A nanobody against a DUF4242 domain-containing protein

The starting design was a nanobody (VHH) modelled against a helix and a strand of its target, a DUF4242 domain-containing protein from Actinophytocola sp.

Target sequence: MREAARYVSVGQVIRSYLVECYWPGVTTAAYAETVDRVAATALPADGGVRFLGSLLVPVDEVVFYRFSGQSRTDVERACTAAELPFQRVLEYVTTAPTPHPA

Starting design: QVQLQESGGGLVQAGGSLRLSCAASAAVSEFLVYGWYRQAPGKERAAAAAATSGGYTSAADSVKGRFTISRDNAKNTVYLQMNSLKPEDTAVYYCAAALRSDPSKQYWGQGTQVTVSS

The two are predicted to dock like this:
């Protein structure tokens, strides 16, 4: 009798990732189209990667895409599915915002 | 702040169809992503179908070919057309969306019950 594999749902660890994309000659139109395509690869049927937004740094001609997910590998798969050439994927942390003084 | 309100749920026999509606307090043209999630009894909430403003769509394997997501910008509404319904589709269905201006903030509706009887 074959023993059934038991999949146990454990608490997910959700991490934040920054995807660095050097983009010489970037235009606003190309950037906007790419944002939509990147968001599409993080749609929920894909399991656990969520697009959090992006930053264009015009002086450096670099776009940073923000994701949350369980692993770097999951973020890399999403980027590859979007045909998004990237230099690296970095986990990052944030600090709580400083409250505005009254 | 975006408010989302689902409607169109109810009881339907297996093989039947329903269309869910999600009325939005913000222009749906401002959504970067929008979608439908569902939570069946005893299970975690999971995505059923989702779309981007540019027209990309996705659906869970269990509903591919049966569920279609759409929107109507003039009526400020997102839809889920559900065909060939199965008892396994019984769940509370939630509309969710994120704005282009801040995709990290996800807005949720209150949910609508869909019950599919055999």
């Amino acid at each position: 009798m074959r023993e059934a594999a038991r999949y146990v749902s454990v608490g997910q660890v959700i991490r934040s990732y920054l995807v660095e994309c050097y983009w010489p000659g970037v235009t606003t139109a190309a950037y906007a189209e790419t944002v939509d395509r990147v968001a599409a690869t993080a749609l929920p049927a894909d399991g656990g990667v969520r697009f959090l937004g992006s930053l264009l740094v015009p002086v450096d001609e670099v776009v940073f895409y923000r994701f949350s997910g369980q692993s770097r590998t999951d973020v890399e798969r999403a980027c590859t599915a979007a045909e998004l050439p990237f230099q690296r994927v970095l986990e990052y942390v944030t600090t709580a915002p400083t409250p505005h003084p009254a | 702040q975006v408010q989302l309100q689902e409607s169109g749920g109810g009881l339907v026999q297996a093989g039947g169809s329903l269309r869910l509606s999600c009325a939005a307090s913000a222009a749906v043209s401002e959504f970067l992503v929008y979608g439908w999630y569902r939570q069946a009894p005893g299970k975690e909430r999971a995505a059923a179908a989702a779309a981007t403003s540019g027209g990309y769509t996705s659906a869970a394997d269990s509903v591919k070919g049966r569920f279609t997501i759409s929107r109507d910008n003039a009526k400020n509404t997102v839809y889920l057309q559900m065909n060939s319904l199965k008892p396994e589709d019984t769940a509370v269905y939630y509309c969710a969306a994120a704005l282009r201006s801040d995709p990290s903030k996800q807005y949720w509706g209150q949910g609508t019950q869909v019950t599919v009887s055999s």

Numbering runs sequentially along each chain rather than by an antibody scheme. All structures and effects on binding were judgments of a structure prediction model, not measurements.

In the binder's CDR1, L32 lay against target V35, A39 and F51. CDR2 covered the helix, with T52, S53 and the G54 backbone hydrogen-bonding to target D36. In CDR3, P103 and S104 followed the target strand from R50 to G53, while framework residues Y37 and A47 met target P44. Each mutant was compared with the parent sequence, meaning the best binder design up to that point.

The first mutant was A50→I + S58→T. Both original CDR2 residues touched target L43, and A50 also reached target P44. Predicted affinity was far lower, and the model could not place the mutant reliably. Isoleucine may have crowded this target loop, although the added methyl group of threonine could also have mattered.

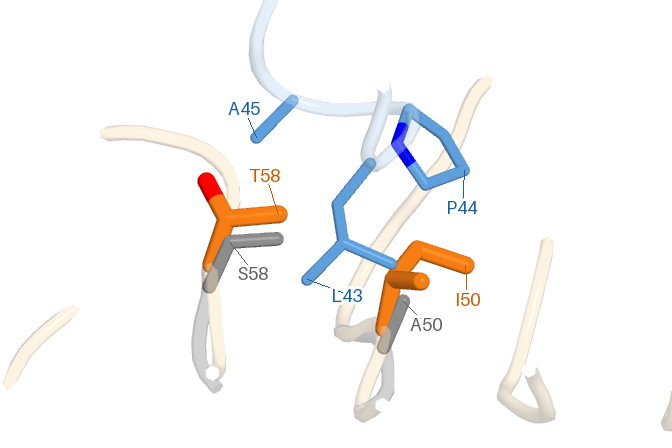
A50→I + S58→T overlaid on the parent pose near target L43 and P44, with old side chains gray, new ones orange and target residues blue. Each close-up shows one of several predicted models, with close polar atoms joined by dashes; only those that persist from model to model count as bonds in the text.

S104→N + K105→S altered CDR3. S104 hydrogen-bonded through its backbone to target R50 and L52 and leaned on the latter, while K105 only grazed target R50. By the model, this mutant was much less likely to bind. No dependable pose emerged. Backbone bonds require close alignment, which a larger side chain at 104 might have disturbed.

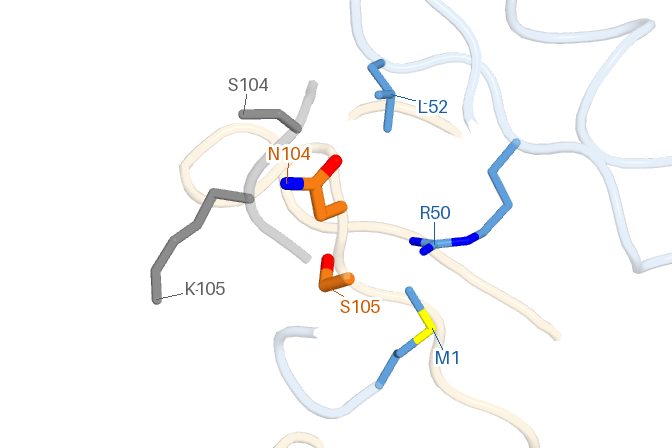
S104→N + K105→S beside target M1, R50 and L52.

A50→R + S53→R put two arginines in CDR2, where A50 had met target L43 and P44 and S53 had hydrogen-bonded to target D36. Predicted affinity fell sharply, leaving the pose uncertain. Arginine can pair with aspartate, but a long, charged side chain at 50 probably suited its nonpolar neighbors poorly.

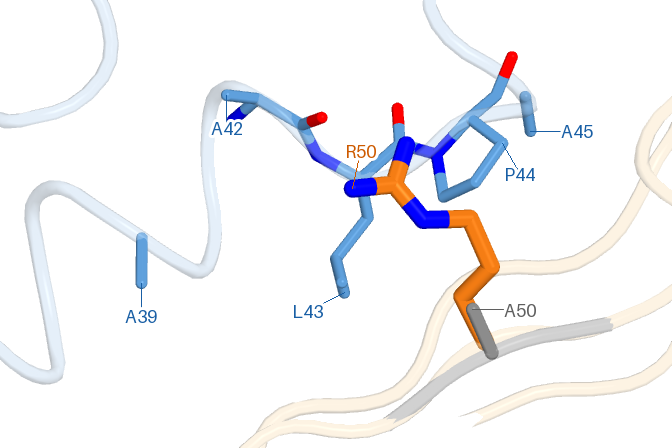
A50→R overlaid on the parent pose near target L43 and P44.

In V33→Y + P103→E, the valine had touched target L43, and the proline had rested on target F51, L52 and G53. The model rated binding far less likely and offered no trustworthy structure. Either the bulk of tyrosine or a charge against the nonpolar stretch of strand could have been responsible.

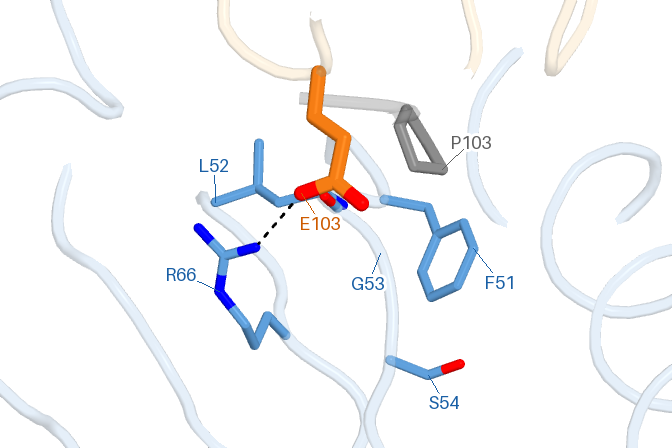
P103→E beside target F51, L52 and G53.

A50→M + P103→Y enlarged the alanine beside target L43 and P44 and the proline on the target strand. The result was much lower predicted affinity, with no reliable placement. Neither new residue was charged, which suggested a problem of size or lost proline rigidity.

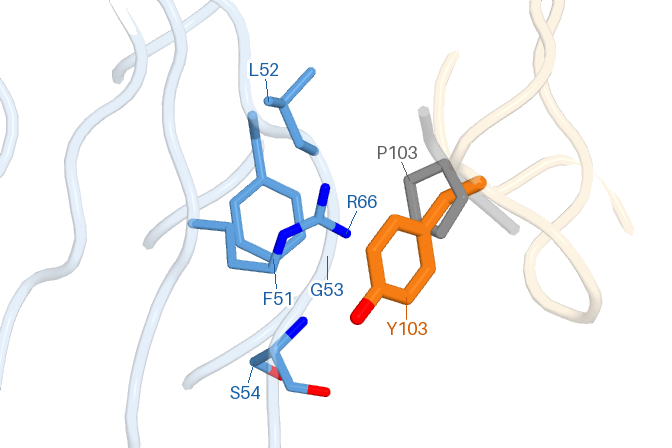
P103→Y overlaid on the parent pose near target F51, L52 and G53.

P103→E + K105→W replaced the same strand-facing proline and the lysine that skimmed target R50. Binding became far less likely in the model. Without a credible pose, contacts could not explain why, though removing proline may have loosened CDR3.

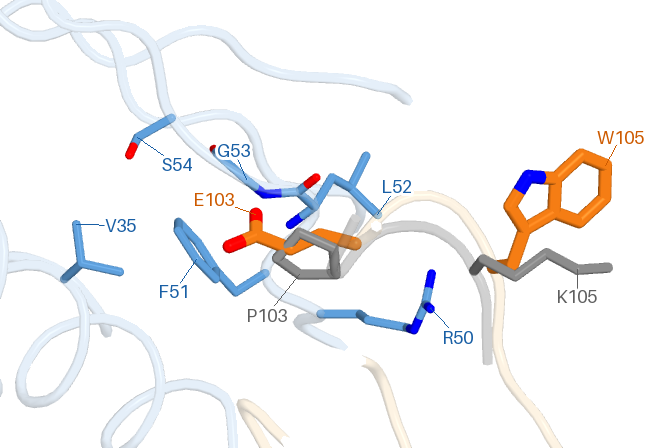
P103→E + K105→W overlaid on the parent pose near target R50, F51 and L52.

L32→I + P103→L changed two residues that shared target F51, with L32 also touching target V35 and A39. Predicted affinity dropped steeply, and the complex was left unresolved. Both replacements were nonpolar, so hydrophobicity alone seemed insufficient at one or both sites.

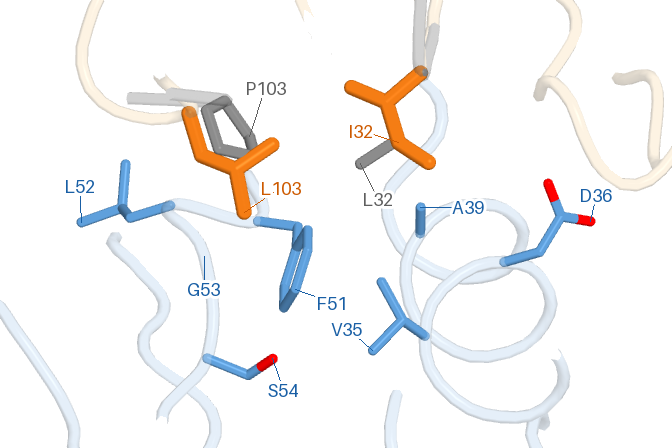
L32→I + P103→L overlaid on the parent pose near target V35, A39 and F51.

Next came T52→S + Q106→L. In CDR2, T52 hydrogen-bonded to target D36 and touched target A39, A40 and L43; in CDR3, Q106 hardly reached target R50. Predicted affinity was far higher, and this mutant became the parent sequence. S52 sat against target D36 and bonded to its backbone, while L106 lay against target R50.

The nanobody also shifted. Binder V33 gained contact with target A39, binder A47 met target L43, and binder Y56 hydrogen-bonded to target E33. In exchange, binder Y37 and Y56 left target P44 and A40, respectively, and binder S53 lost its bond to target D36. Removing a methyl group may have let CDR2 resettle on the helix, while leucine could cover the nonpolar stem of arginine. Neither replacement was tested alone.

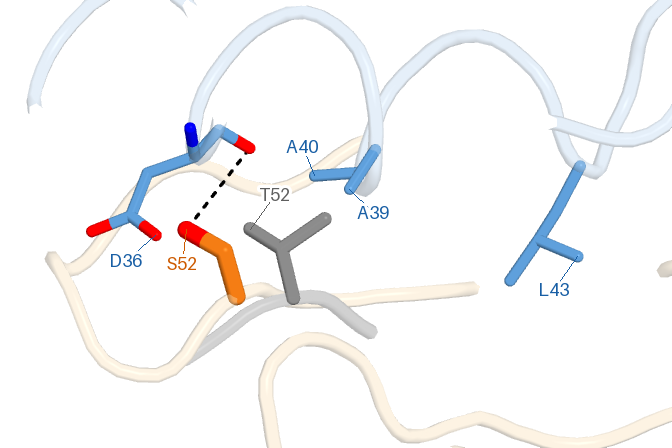
T52→S beside target D36, A39, A40 and L43.

L32→T + P103→L was made on this new parent, in which L32 touched target V35, D36, A39 and F51, and P103 met target G53 and bonded through its backbone to target R50. The model judged the mutant much less likely to bind. In a shifted pose, L103 kept that bond and touched target F51 and L52, but T32 made no stable contact. Threonine was probably too short and polar to bridge helix and strand, although the proline replacement may have contributed.

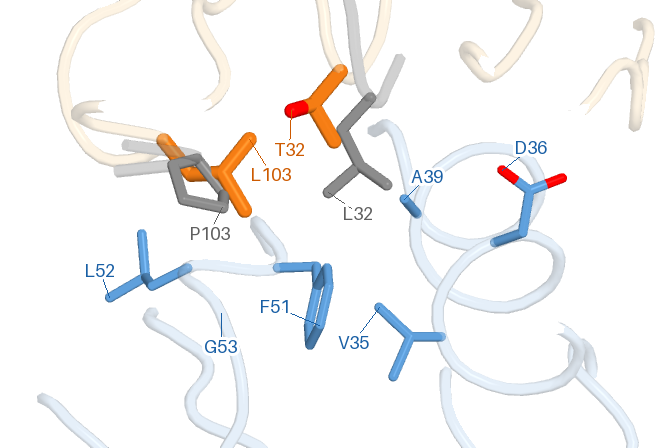
L32→T + P103→L beside target V35, A39, F51 and L52.

R100→T + S104→F changed two CDR3 residues. In the parent, R100 formed a salt bridge with target D36, and S104 paired with the target strand at R50 and L52. Predicted affinity came out far lower, with no convincing pose. Threonine could not supply the positive charge, and phenylalanine may have obstructed the backbone pairing.

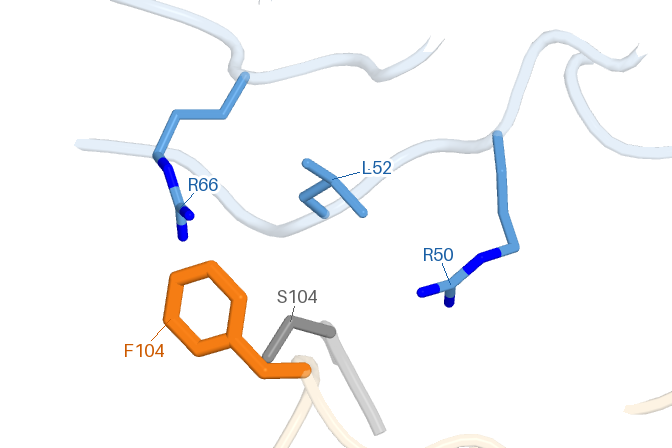
S104→F overlaid on the parent pose near target R50, L52 and R66.

In V33→L + Y56→Q, the valine had touched target A39, while the CDR2 tyrosine had covered target E33, D36 and R37 and hydrogen-bonded to the first of these. Modelled binding was much less likely, and the orientation was uncertain. Glutamine may have been a poor substitute for a broad ring on the helix, or leucine too large at 33.

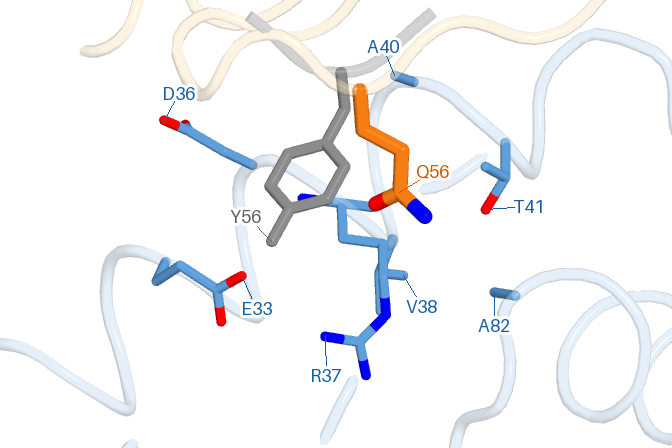
Y56→Q overlaid on the parent pose near target E33, D36 and R37.

V33→W + K105→Q replaced the valine against target A39 and the lysine loosely beside target R50. A large fall in predicted affinity followed. W33 reached target A39 and L43, but Q105 found no lasting partner and the nanobody moved. Despite some new contacts, binder L32 lost target V35 and D36, and binder A47 lost target L43. Tryptophan seemed to gain its place at the expense of its neighbors.

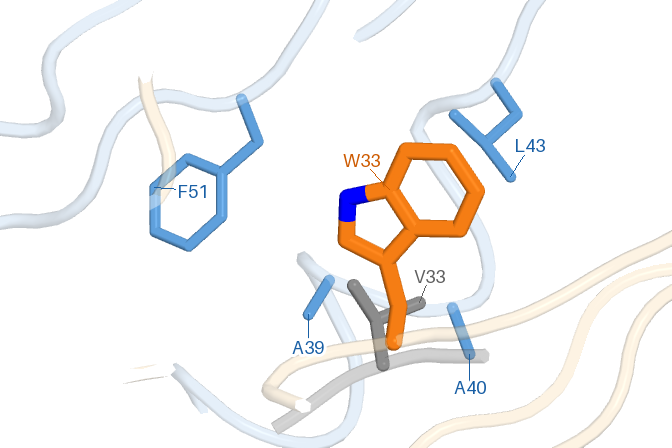
V33→W beside target A39, A40, L43 and F51.

V33→M + S52→Y enlarged two helix-facing residues, which had touched target A39 and D36, respectively. This mutant was far less likely to bind, according to the model, which found no secure placement. There was probably too little room against the helix for one or both side chains.

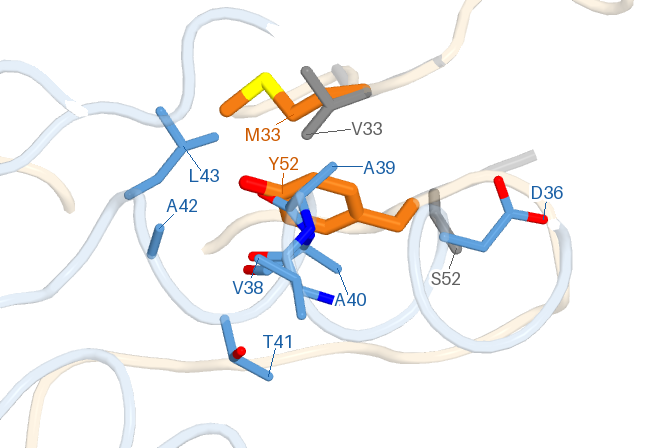
V33→M + S52→Y overlaid on the parent pose near target D36, A39 and L43.

G54→S + K105→Y changed a CDR2 glycine that only brushed target D36 and the CDR3 lysine near target R50. Predicted affinity was higher, and both replacements passed into the parent sequence. S54 touched and hydrogen-bonded to target D36, although binder S52 lost its bond to that residue's backbone. Y105 lay against target H100 and P101 and bonded to the latter's backbone. Both replacements plausibly helped by turning marginal positions into contacts, but their shares could not be separated.

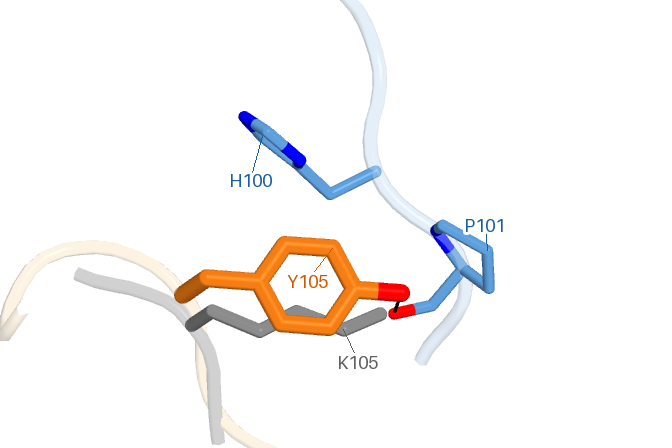
K105→Y beside target H100 and P101.

V33→I + A51→W followed. In the updated parent, V33 touched target A39 and A40, while A51 in CDR2 scarcely met target A40. Predicted affinity was much lower, and no pose could be trusted. Tryptophan may have distorted CDR2, or even the modest growth at 33 may have crowded the helix.

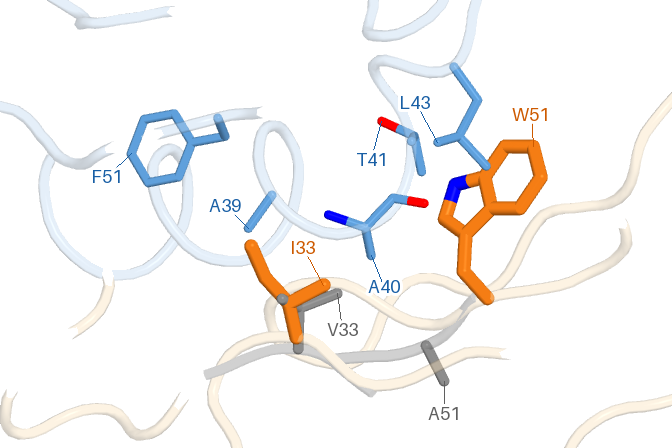
V33→I + A51→W overlaid on the parent pose near target A39, A40 and L43.

L32→D + Y105→F replaced the leucine spanning target V35, D36, A39 and F51 and the tyrosine on target H100 and P101. The model found binding far less likely and gave no firm arrangement. Aspartate would bring negative charge to a largely nonpolar patch beside target D36, a likely penalty, while phenylalanine lacked the hydroxyl that may have bonded to target P101.

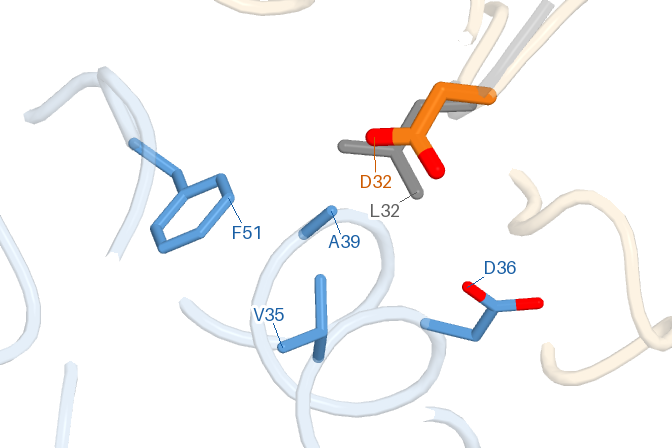
L32→D overlaid on the parent pose near target V35, D36, A39 and F51.

The best design overall carried T52→S + G54→S + K105→Y + Q106→L. Its interface was confidently modelled, and its predicted affinity was far higher than that of the starting design.

Final design: QVQLQESGGGLVQAGGSLRLSCAASAAVSEFLVYGWYRQAPGKERAAAAAASSSGYTSAADSVKGRFTISRDNAKNTVYLQMNSLKPEDTAVYYCAAALRSDPSYLYWGQGTQVTVSS

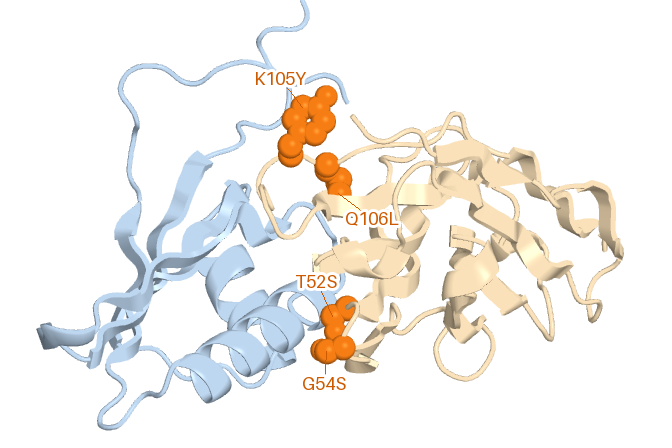
The final complex, with the target pale blue, the binder pale orange and side chains that differ from the start as orange spheres.

Against this target, the predictions favored a binder that held both helix and strand. Leucine at binder position 32 bridged target V35, A39 and F51, with compact nonpolar residues at binder 33 and 50 facing target A39, A40 and L43. Target D36 was best surrounded by serines at 52 and 54 and arginine at 100, with tyrosine at 56 along the helix. In CDR3, the favored pattern was proline at 103 and serine at 104 on the strand, tyrosine at 105 reaching target H100 and P101, and leucine at 106 against target R50.

The predictions disfavored mutants with extra bulk at binder 33, 50, 51, 52 or 104, or without binder L32, Y56, R100 or P103. Because replacements always came in pairs, these preferences remained inferences for any single position. The gains came from pairs that kept those anchors, placed small polar side chains by the helix and gave lightly engaged CDR3 positions more surface to touch.